A tryptophan on a strand of the target, with a second just beyond it in a loop, marks a site otherwise rich in aspartates. The target is a permease from Actinomycetes, possibly just one domain of it, and the binder is a helical minibinder of 63 residues.

Target sequence: MNSQDAAPDEPQTVSIRCSINRAVCVRLSDPVRDDPDCLHYTVEADALGLKARVDGVTAWIWDADLAPFLAQLAADFRGWDGERVWQTNDRDLTVTAAFRSGGHVALTWTLRPWRGPTNSWEASITTWLEAGEQMAALASEVHRLLRPEHPG

Starting binder: HHLSAEELEELLEEIDEMREFFKQLYEEAKRRGDEARAEIVKEILQILSQIYKYLRRRHRAQQ

Here is the predicted structure of the unmutated complex.
């Protein structure tokens, strides 16, 4: 099933597992490209006592994108002051990045379903990654997952 | 009760045209530094994109 659902060079899921707590994980999956202006995908966050999921987060492809944001963080492997923030236009996914001593990047993932009659929650978890190679690998994986399909 | 696949296609096209119009307004507000107007137009685009997503799912379910 999974091997037949994806082209060999297009991953269906990117998993971000916290380096200091293996129980903490974020997954990006199931990109949908049936909208000329938006990329939709699923985000899941798991931690001890927390399981959150947003189906169909909405990222505008003509404004700002998660992959370039992560690539910039990877390039700044020597660190930065304060927090850097990226979010989808609907704010259903927010990523906050802080550089910590010891060459680590703390990524805080905040999930908010787009508002509807049953949706009035938000959840946040933090995954720790090593600056440099691990951040660069993440940026590359997210780029491959979320890149636009080649126009015909 | 149900919209036909053709009616859904027409609605999707109409929403896309509206998004093109509001994208132009958004870009103009950003060029002028009018952050308040840009925010309002951005909210309109968000709503239109959620409607598009809903209609797209309905259209796909009829295929």

All structures here are computed, and every change in binding is a prediction rather than a measurement. Each round mutates the baseline, the best binder so far.

## Round 1: positions 23 and 42

With K to I at position 23 and K to E at 42, predicted binding trails the baseline. Binder K23 pairs with target D37 and rests on W62, while binder K42 lies against target W60. The variant has no reliable pose, but trading two positive charges for one negative plausibly suits this acidic site poorly.

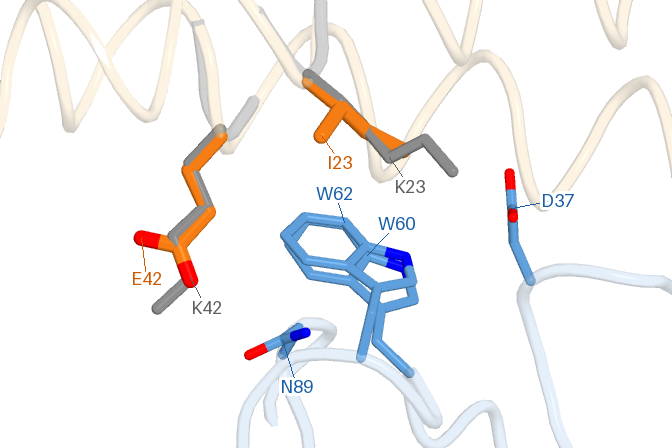
K23I and K42E laid onto the earlier pose near target D37, W60 and W62, with old side chains gray, new ones orange and target residues blue. These views use one predicted model apiece and draw its polar contacts as dashes; a bond that most other predictions lack is treated as absent in the text.

## Round 2: positions 26, 46 and 51

Given Y to F at position 26, Q to N at 46 and I to T at 51, binding is expected to increase. F26 keeps the contact with target W62. The shorter N46 leaves target W60 but retains the hydrogen bond to N89's backbone. Position 51 makes no steady contact either way, and binder E43 gains a salt bridge to target R91. The credit cannot be divided, and all three mutations carry forward.

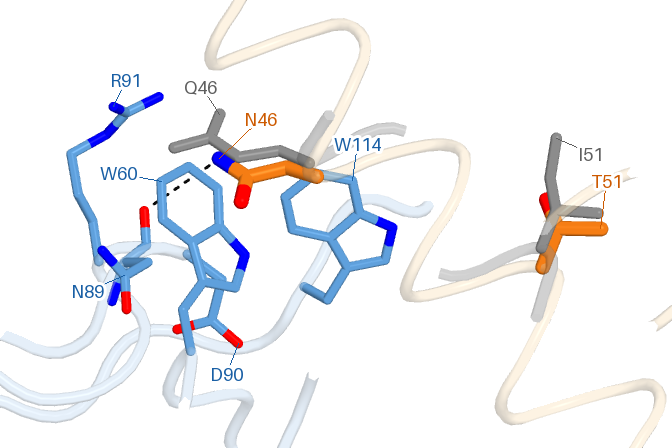
Q46N and I51T near target W60, N89, D90 and R91.

## Round 3: positions 30 and 60

If K to R at position 30 and R to E at 60 are introduced, the target is predicted to find the binder a looser partner. K30 has no steady contact to lose, whereas binder R60 forms a salt bridge with target D34. Reversing that charge may hurt here, though the variant's placement is too uncertain to tell.

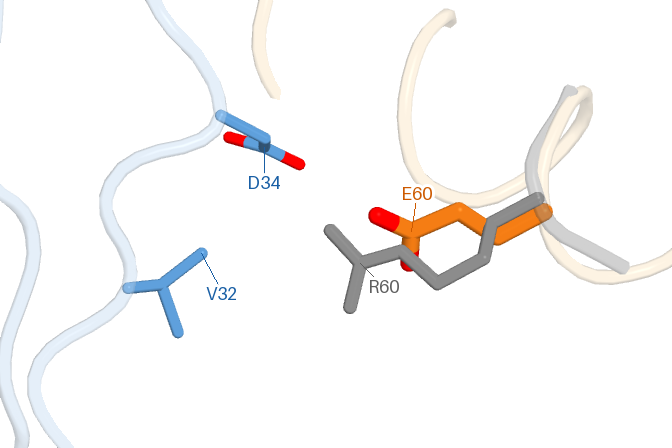
R60E laid onto the earlier pose near target V32 and D34.

## Round 4: positions 16, 26 and 52

With D to Y at position 16, F to Y at 26 and Y to D at 52, modelled binding falls behind the baseline. The mutations remove a like charge near target D37 and restore a hydroxyl beside W62. They also put an acid where binder Y52 lies against target D35 and P36. Repulsion there is possible, but no dependable pose emerges.

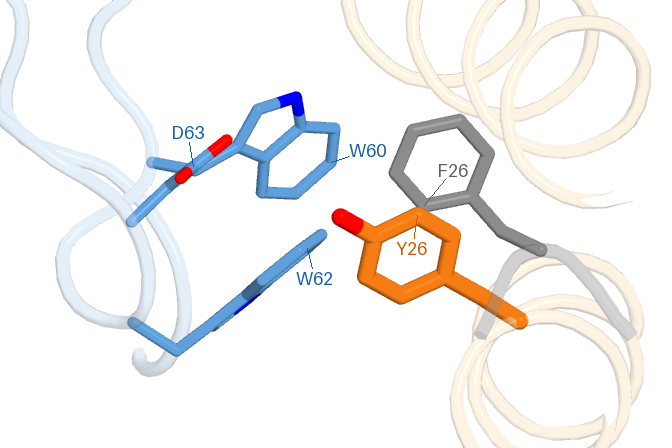
F26Y near target W60, W62 and D63.

## Round 5: positions 20, 42 and 50

Given E to K at position 20, K to A at 42 and Q to F at 50, binding is expected to drop sharply. K20 ought to suit the nearby target D37. However, A42 has little side chain to offer target W60 and N89, and F50 cannot replace glutamine's hydrogen bond to target T58. With the pose unresolved, these remain inferences.

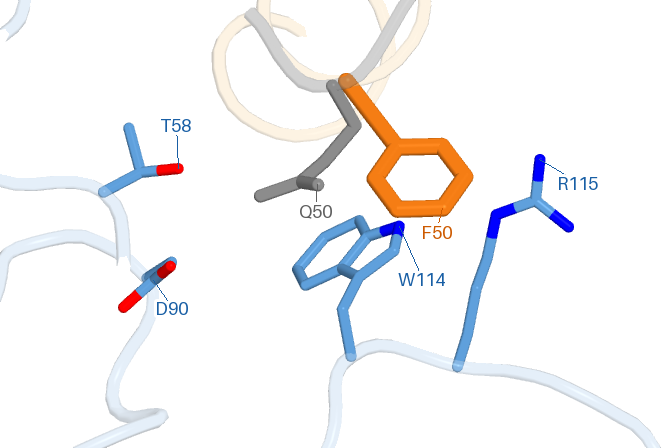
Q50F laid onto the earlier pose near target T58, D90 and W114.

## Round 6: positions 50, 53 and 60

If the binder takes Q to K at position 50, K to Y at 53 and R to E at 60, it becomes a tighter predicted partner. K50 stays against target W114, forms salt bridges with D90 and D92, and hydrogen bonds to G56's backbone. Y53 gives up lysine's bond to that backbone but spreads across target V32, H40, D55 and G56.

The pose shifts: binder K23 gains a salt bridge to target D35, K42 gains one to D63, and R19 leaves D37. E60 has no steady contact, so the gains probably outweigh the lost bridge to target D34. All three mutations are kept.

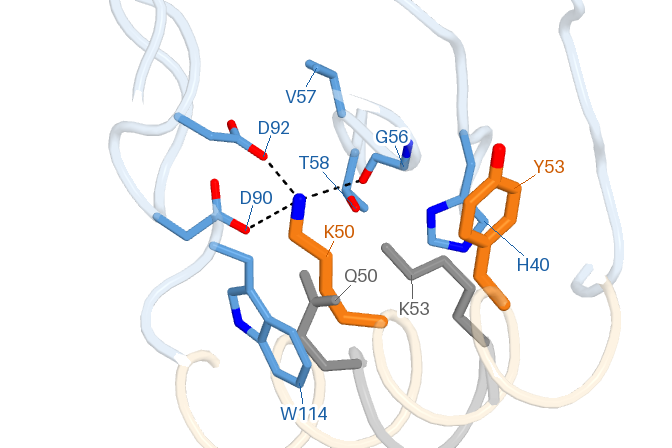
Q50K and K53Y near target H40, G56, D90, D92 and W114.

## Round 7: positions 49 and 50

With S to W at position 49 and K to I at 50, predicted binding lags far behind the baseline. The small S49 hydrogen bonds to target H40 beside W60, where a tryptophan may not fit. I50 has no charge for target D90 and D92. Either could explain why the variant cannot be placed reliably.

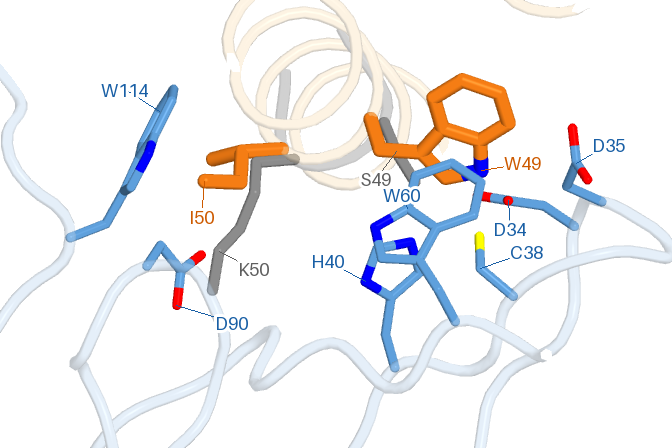
S49W and K50I laid onto the earlier pose near target H40, W60, D90 and W114.

## Round 8: positions 49, 52 and 54

Given S to Q at position 49, Y to M at 52 and Y to W at 54, binding is expected to decrease. Q49 keeps a hydrogen bond to target H40 and also reaches C38, but M52 loses tyrosine's contact with target D34. W54 still covers target D55 and W114, without the bond to D55's backbone, and binder Y53 leaves target V32. Thinner aromatic packing may be the cost.

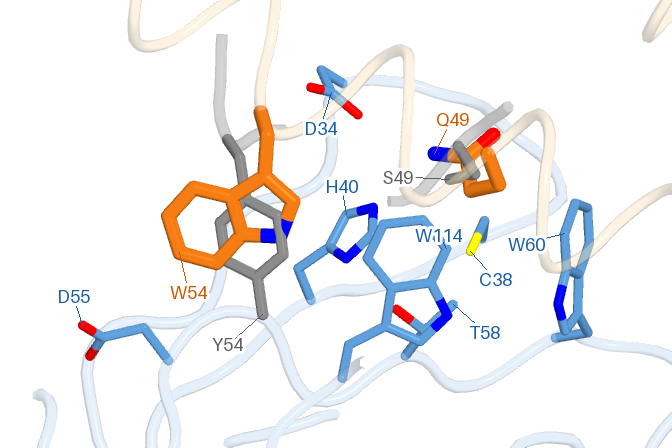
S49Q and Y54W near target C38, H40, D55 and W114.

## Round 9: positions 23, 42 and 45

If K to V at position 23, K to E at 42 and L to D at 45 are combined, the model makes the binder a much looser partner. The lysines supply salt bridges to target D35, D37 and D63, and L45 sits against target W60 and W62. No trustworthy pose results, but acids presumably suit neither the aspartates nor the rings.

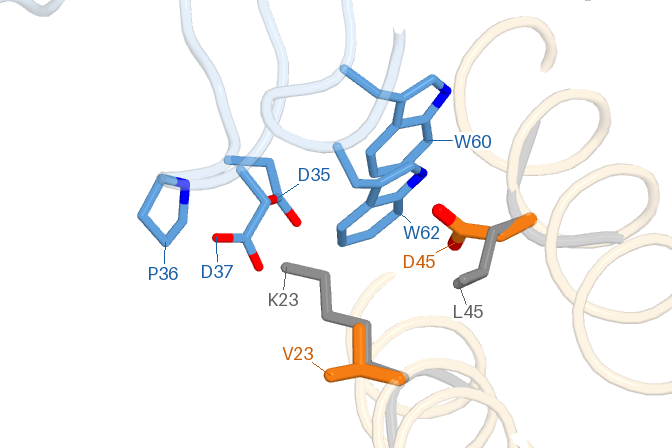
K23V and L45D laid onto the earlier pose near target D35, D37, W60 and W62.

## Round 10: positions 26, 51 and 54

With F to Y at position 26, T to I at 51 and Y to R at 54, computed binding falls short of the baseline. Y26 still meets target W62, while I51 loses threonine's faint touch on W114. R54 keeps target W114 but loses D55, despite their opposite charges, which suggests that a ring fits this spot better.

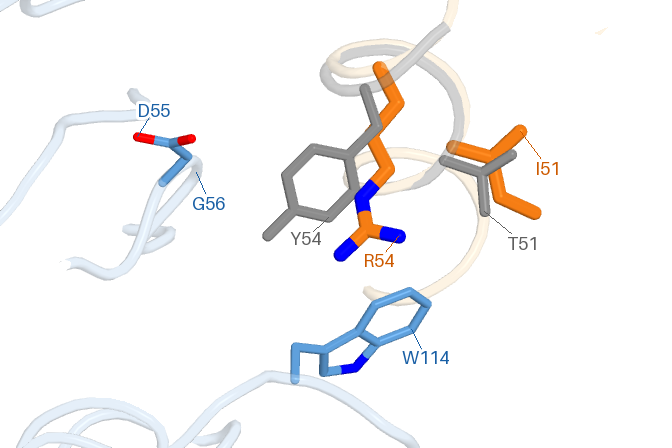
T51I and Y54R near target D55, G56 and W114.

## Round 11: positions 45 and 50

Given L to F at position 45 and K to D at 50, binding is expected to fall steeply. D50 would face target D90 and D92 with a like charge, and F45 may crowd target W60 and W62, where leucine fits. The pose is uncertain, and the two effects cannot be separated.

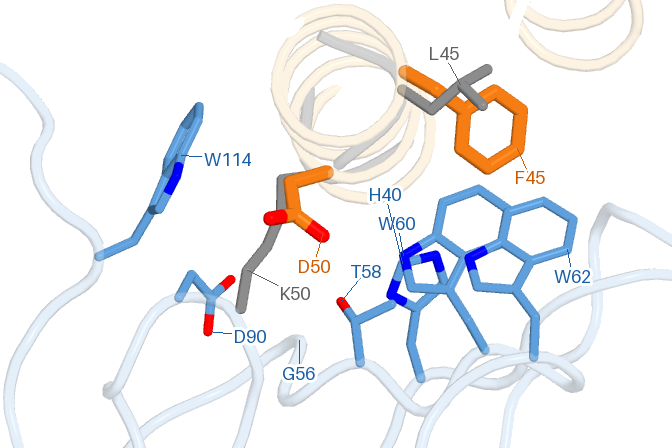
L45F and K50D laid onto the earlier pose near target W60, W62, D90 and W114.

## Round 12: positions 23 and 26

If the binder carries K to A at position 23 and F to Y at 26, the target should find it a looser partner, by prediction. A23 only grazes target D37 and forfeits the salt bridges to D35 and D37, the likelier cause. Y26 keeps target W62, although each return to tyrosine here has accompanied a predicted loss.

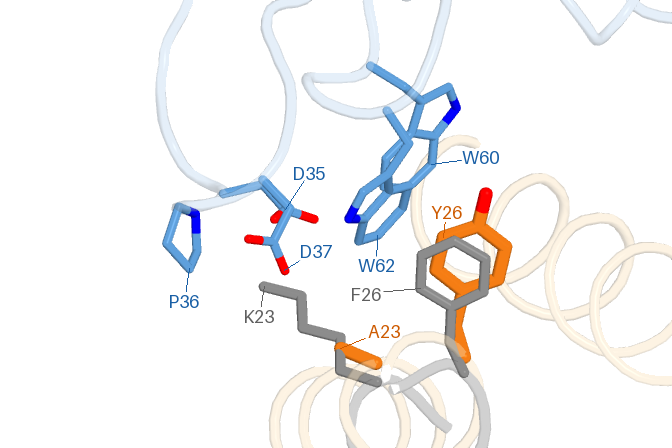
K23A and F26Y near target D35, D37 and W62.

## Round 13: positions 19 and 54

With R to M at position 19 and Y to F at 54, predicted binding surpasses the baseline. M19 trades salt bridges with target D34 and D35 for packing against W60, and binder R56 takes up target D34. F54 keeps target D55 and W114 without the hydroxyl's hydrogen bond, and binder S49 loses its bond to target H40. Nonpolar packing may compensate, though the contacts do not clearly explain the gain. Both mutations carry forward.

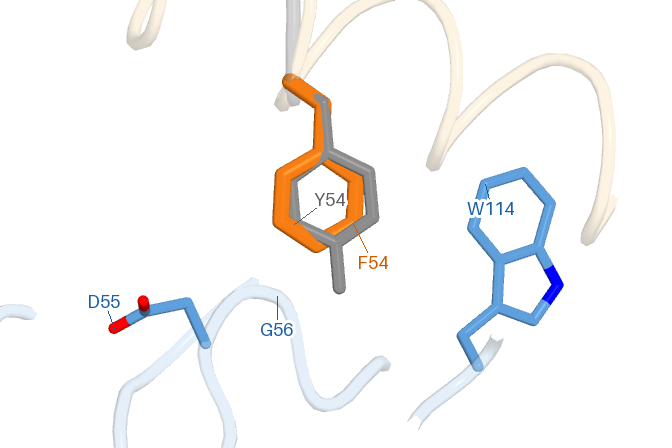
Y54F near target D55, G56 and W114.

## Round 14: positions 30 and 42

Given K to R at position 30 and K to F at 42, binding is expected to stay about level. Either residue at 30 just brushes target W62. F42 exchanges the salt bridge to target D63 for packing across W60, W62, D63 and N89, apparently an even trade. Binder N46 gains a hydrogen bond to target N89, while I47 leaves W114. Neither mutation is kept.

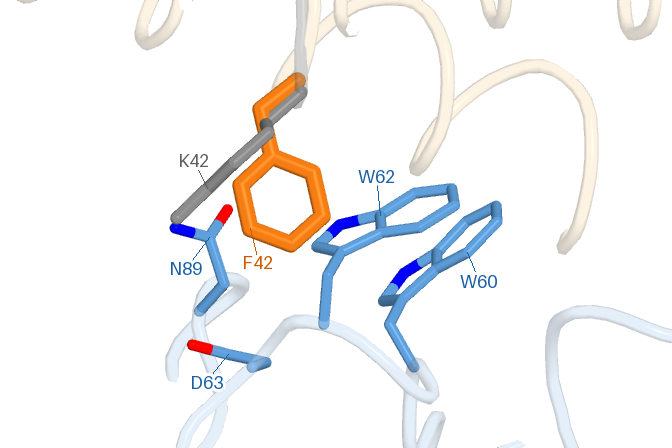
K42F near target W60, W62, D63 and N89.

## Round 15: positions 50 and 57

If K to P at position 50 and R to L at 57 are introduced, the binder becomes a far looser predicted partner, with no convincing pose. R57 has only a glancing contact with target V32. Proline is the stronger suspect, since it cannot make K50's bonds to target G56, T58, D90 and D92, and may distort the helix.

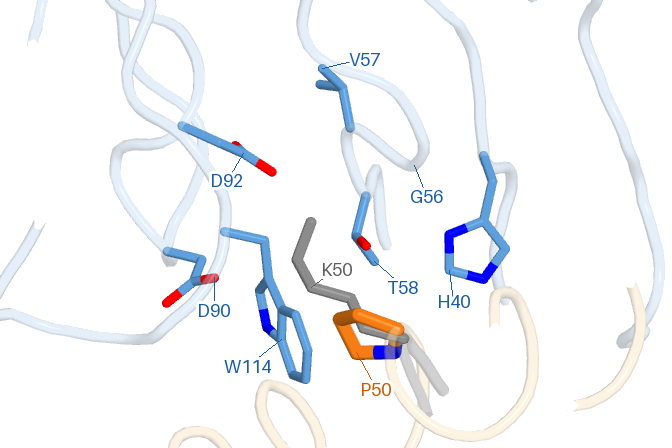
K50P near target G56, T58, D90, D92 and W114.

## Round 16: positions 27 and 58

With E to H at position 27 and R to D at 58, modelled binding exceeds the baseline. Neither original residue has a steady contact. H27 now rests on target W62, and binder D58 forms a salt bridge with target R115, although binder I47 leaves W114. Either new contact could contribute, and both mutations are kept.

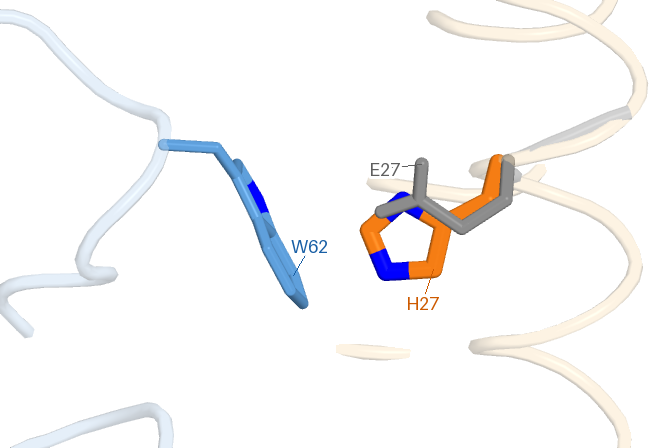
E27H beside target W62.

## What the target wants

The best design combines the mutations of rounds 2, 6, 13 and 16. It has a confidently modelled interface and is predicted to bind far better than the start.

Final binder: HHLSAEELEELLEEIDEMMEFFKQLFHEAKRRGDEARAEIVKEILNILSKTYYFLRRDHEAQQ

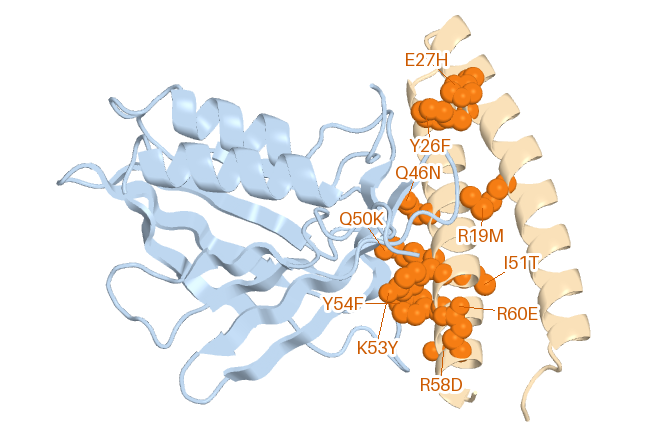
The final complex, with the target pale blue, the binder pale orange and side chains that differ from the start as orange spheres.

Because mutations arrive in groups, preferences at single positions are inferred. The predictions favor lysine at binder position 50, reaching target D90 and D92 while lying on W114. Every variant that removes this lysine fares much worse. They also favor positive side chains at binder 23 for target D35 and D37, and at 56 for D34. Position 42 accepts lysine for target D63 or phenylalanine for the neighboring rings. An acid suits binder 58, opposite target R115.

For packing, the predictions favor binder L45 and a small residue at 49 against target W60, with F26 and H27 on W62. Binder Y52, Y53 and F54 provide rings for a surface that includes target D34, H40, D55 and W114.

The models discourage acids at binder positions 42, 45, 50 and 52, uncharged replacements at 23, large rings at 45 and 49, and proline within the second helix.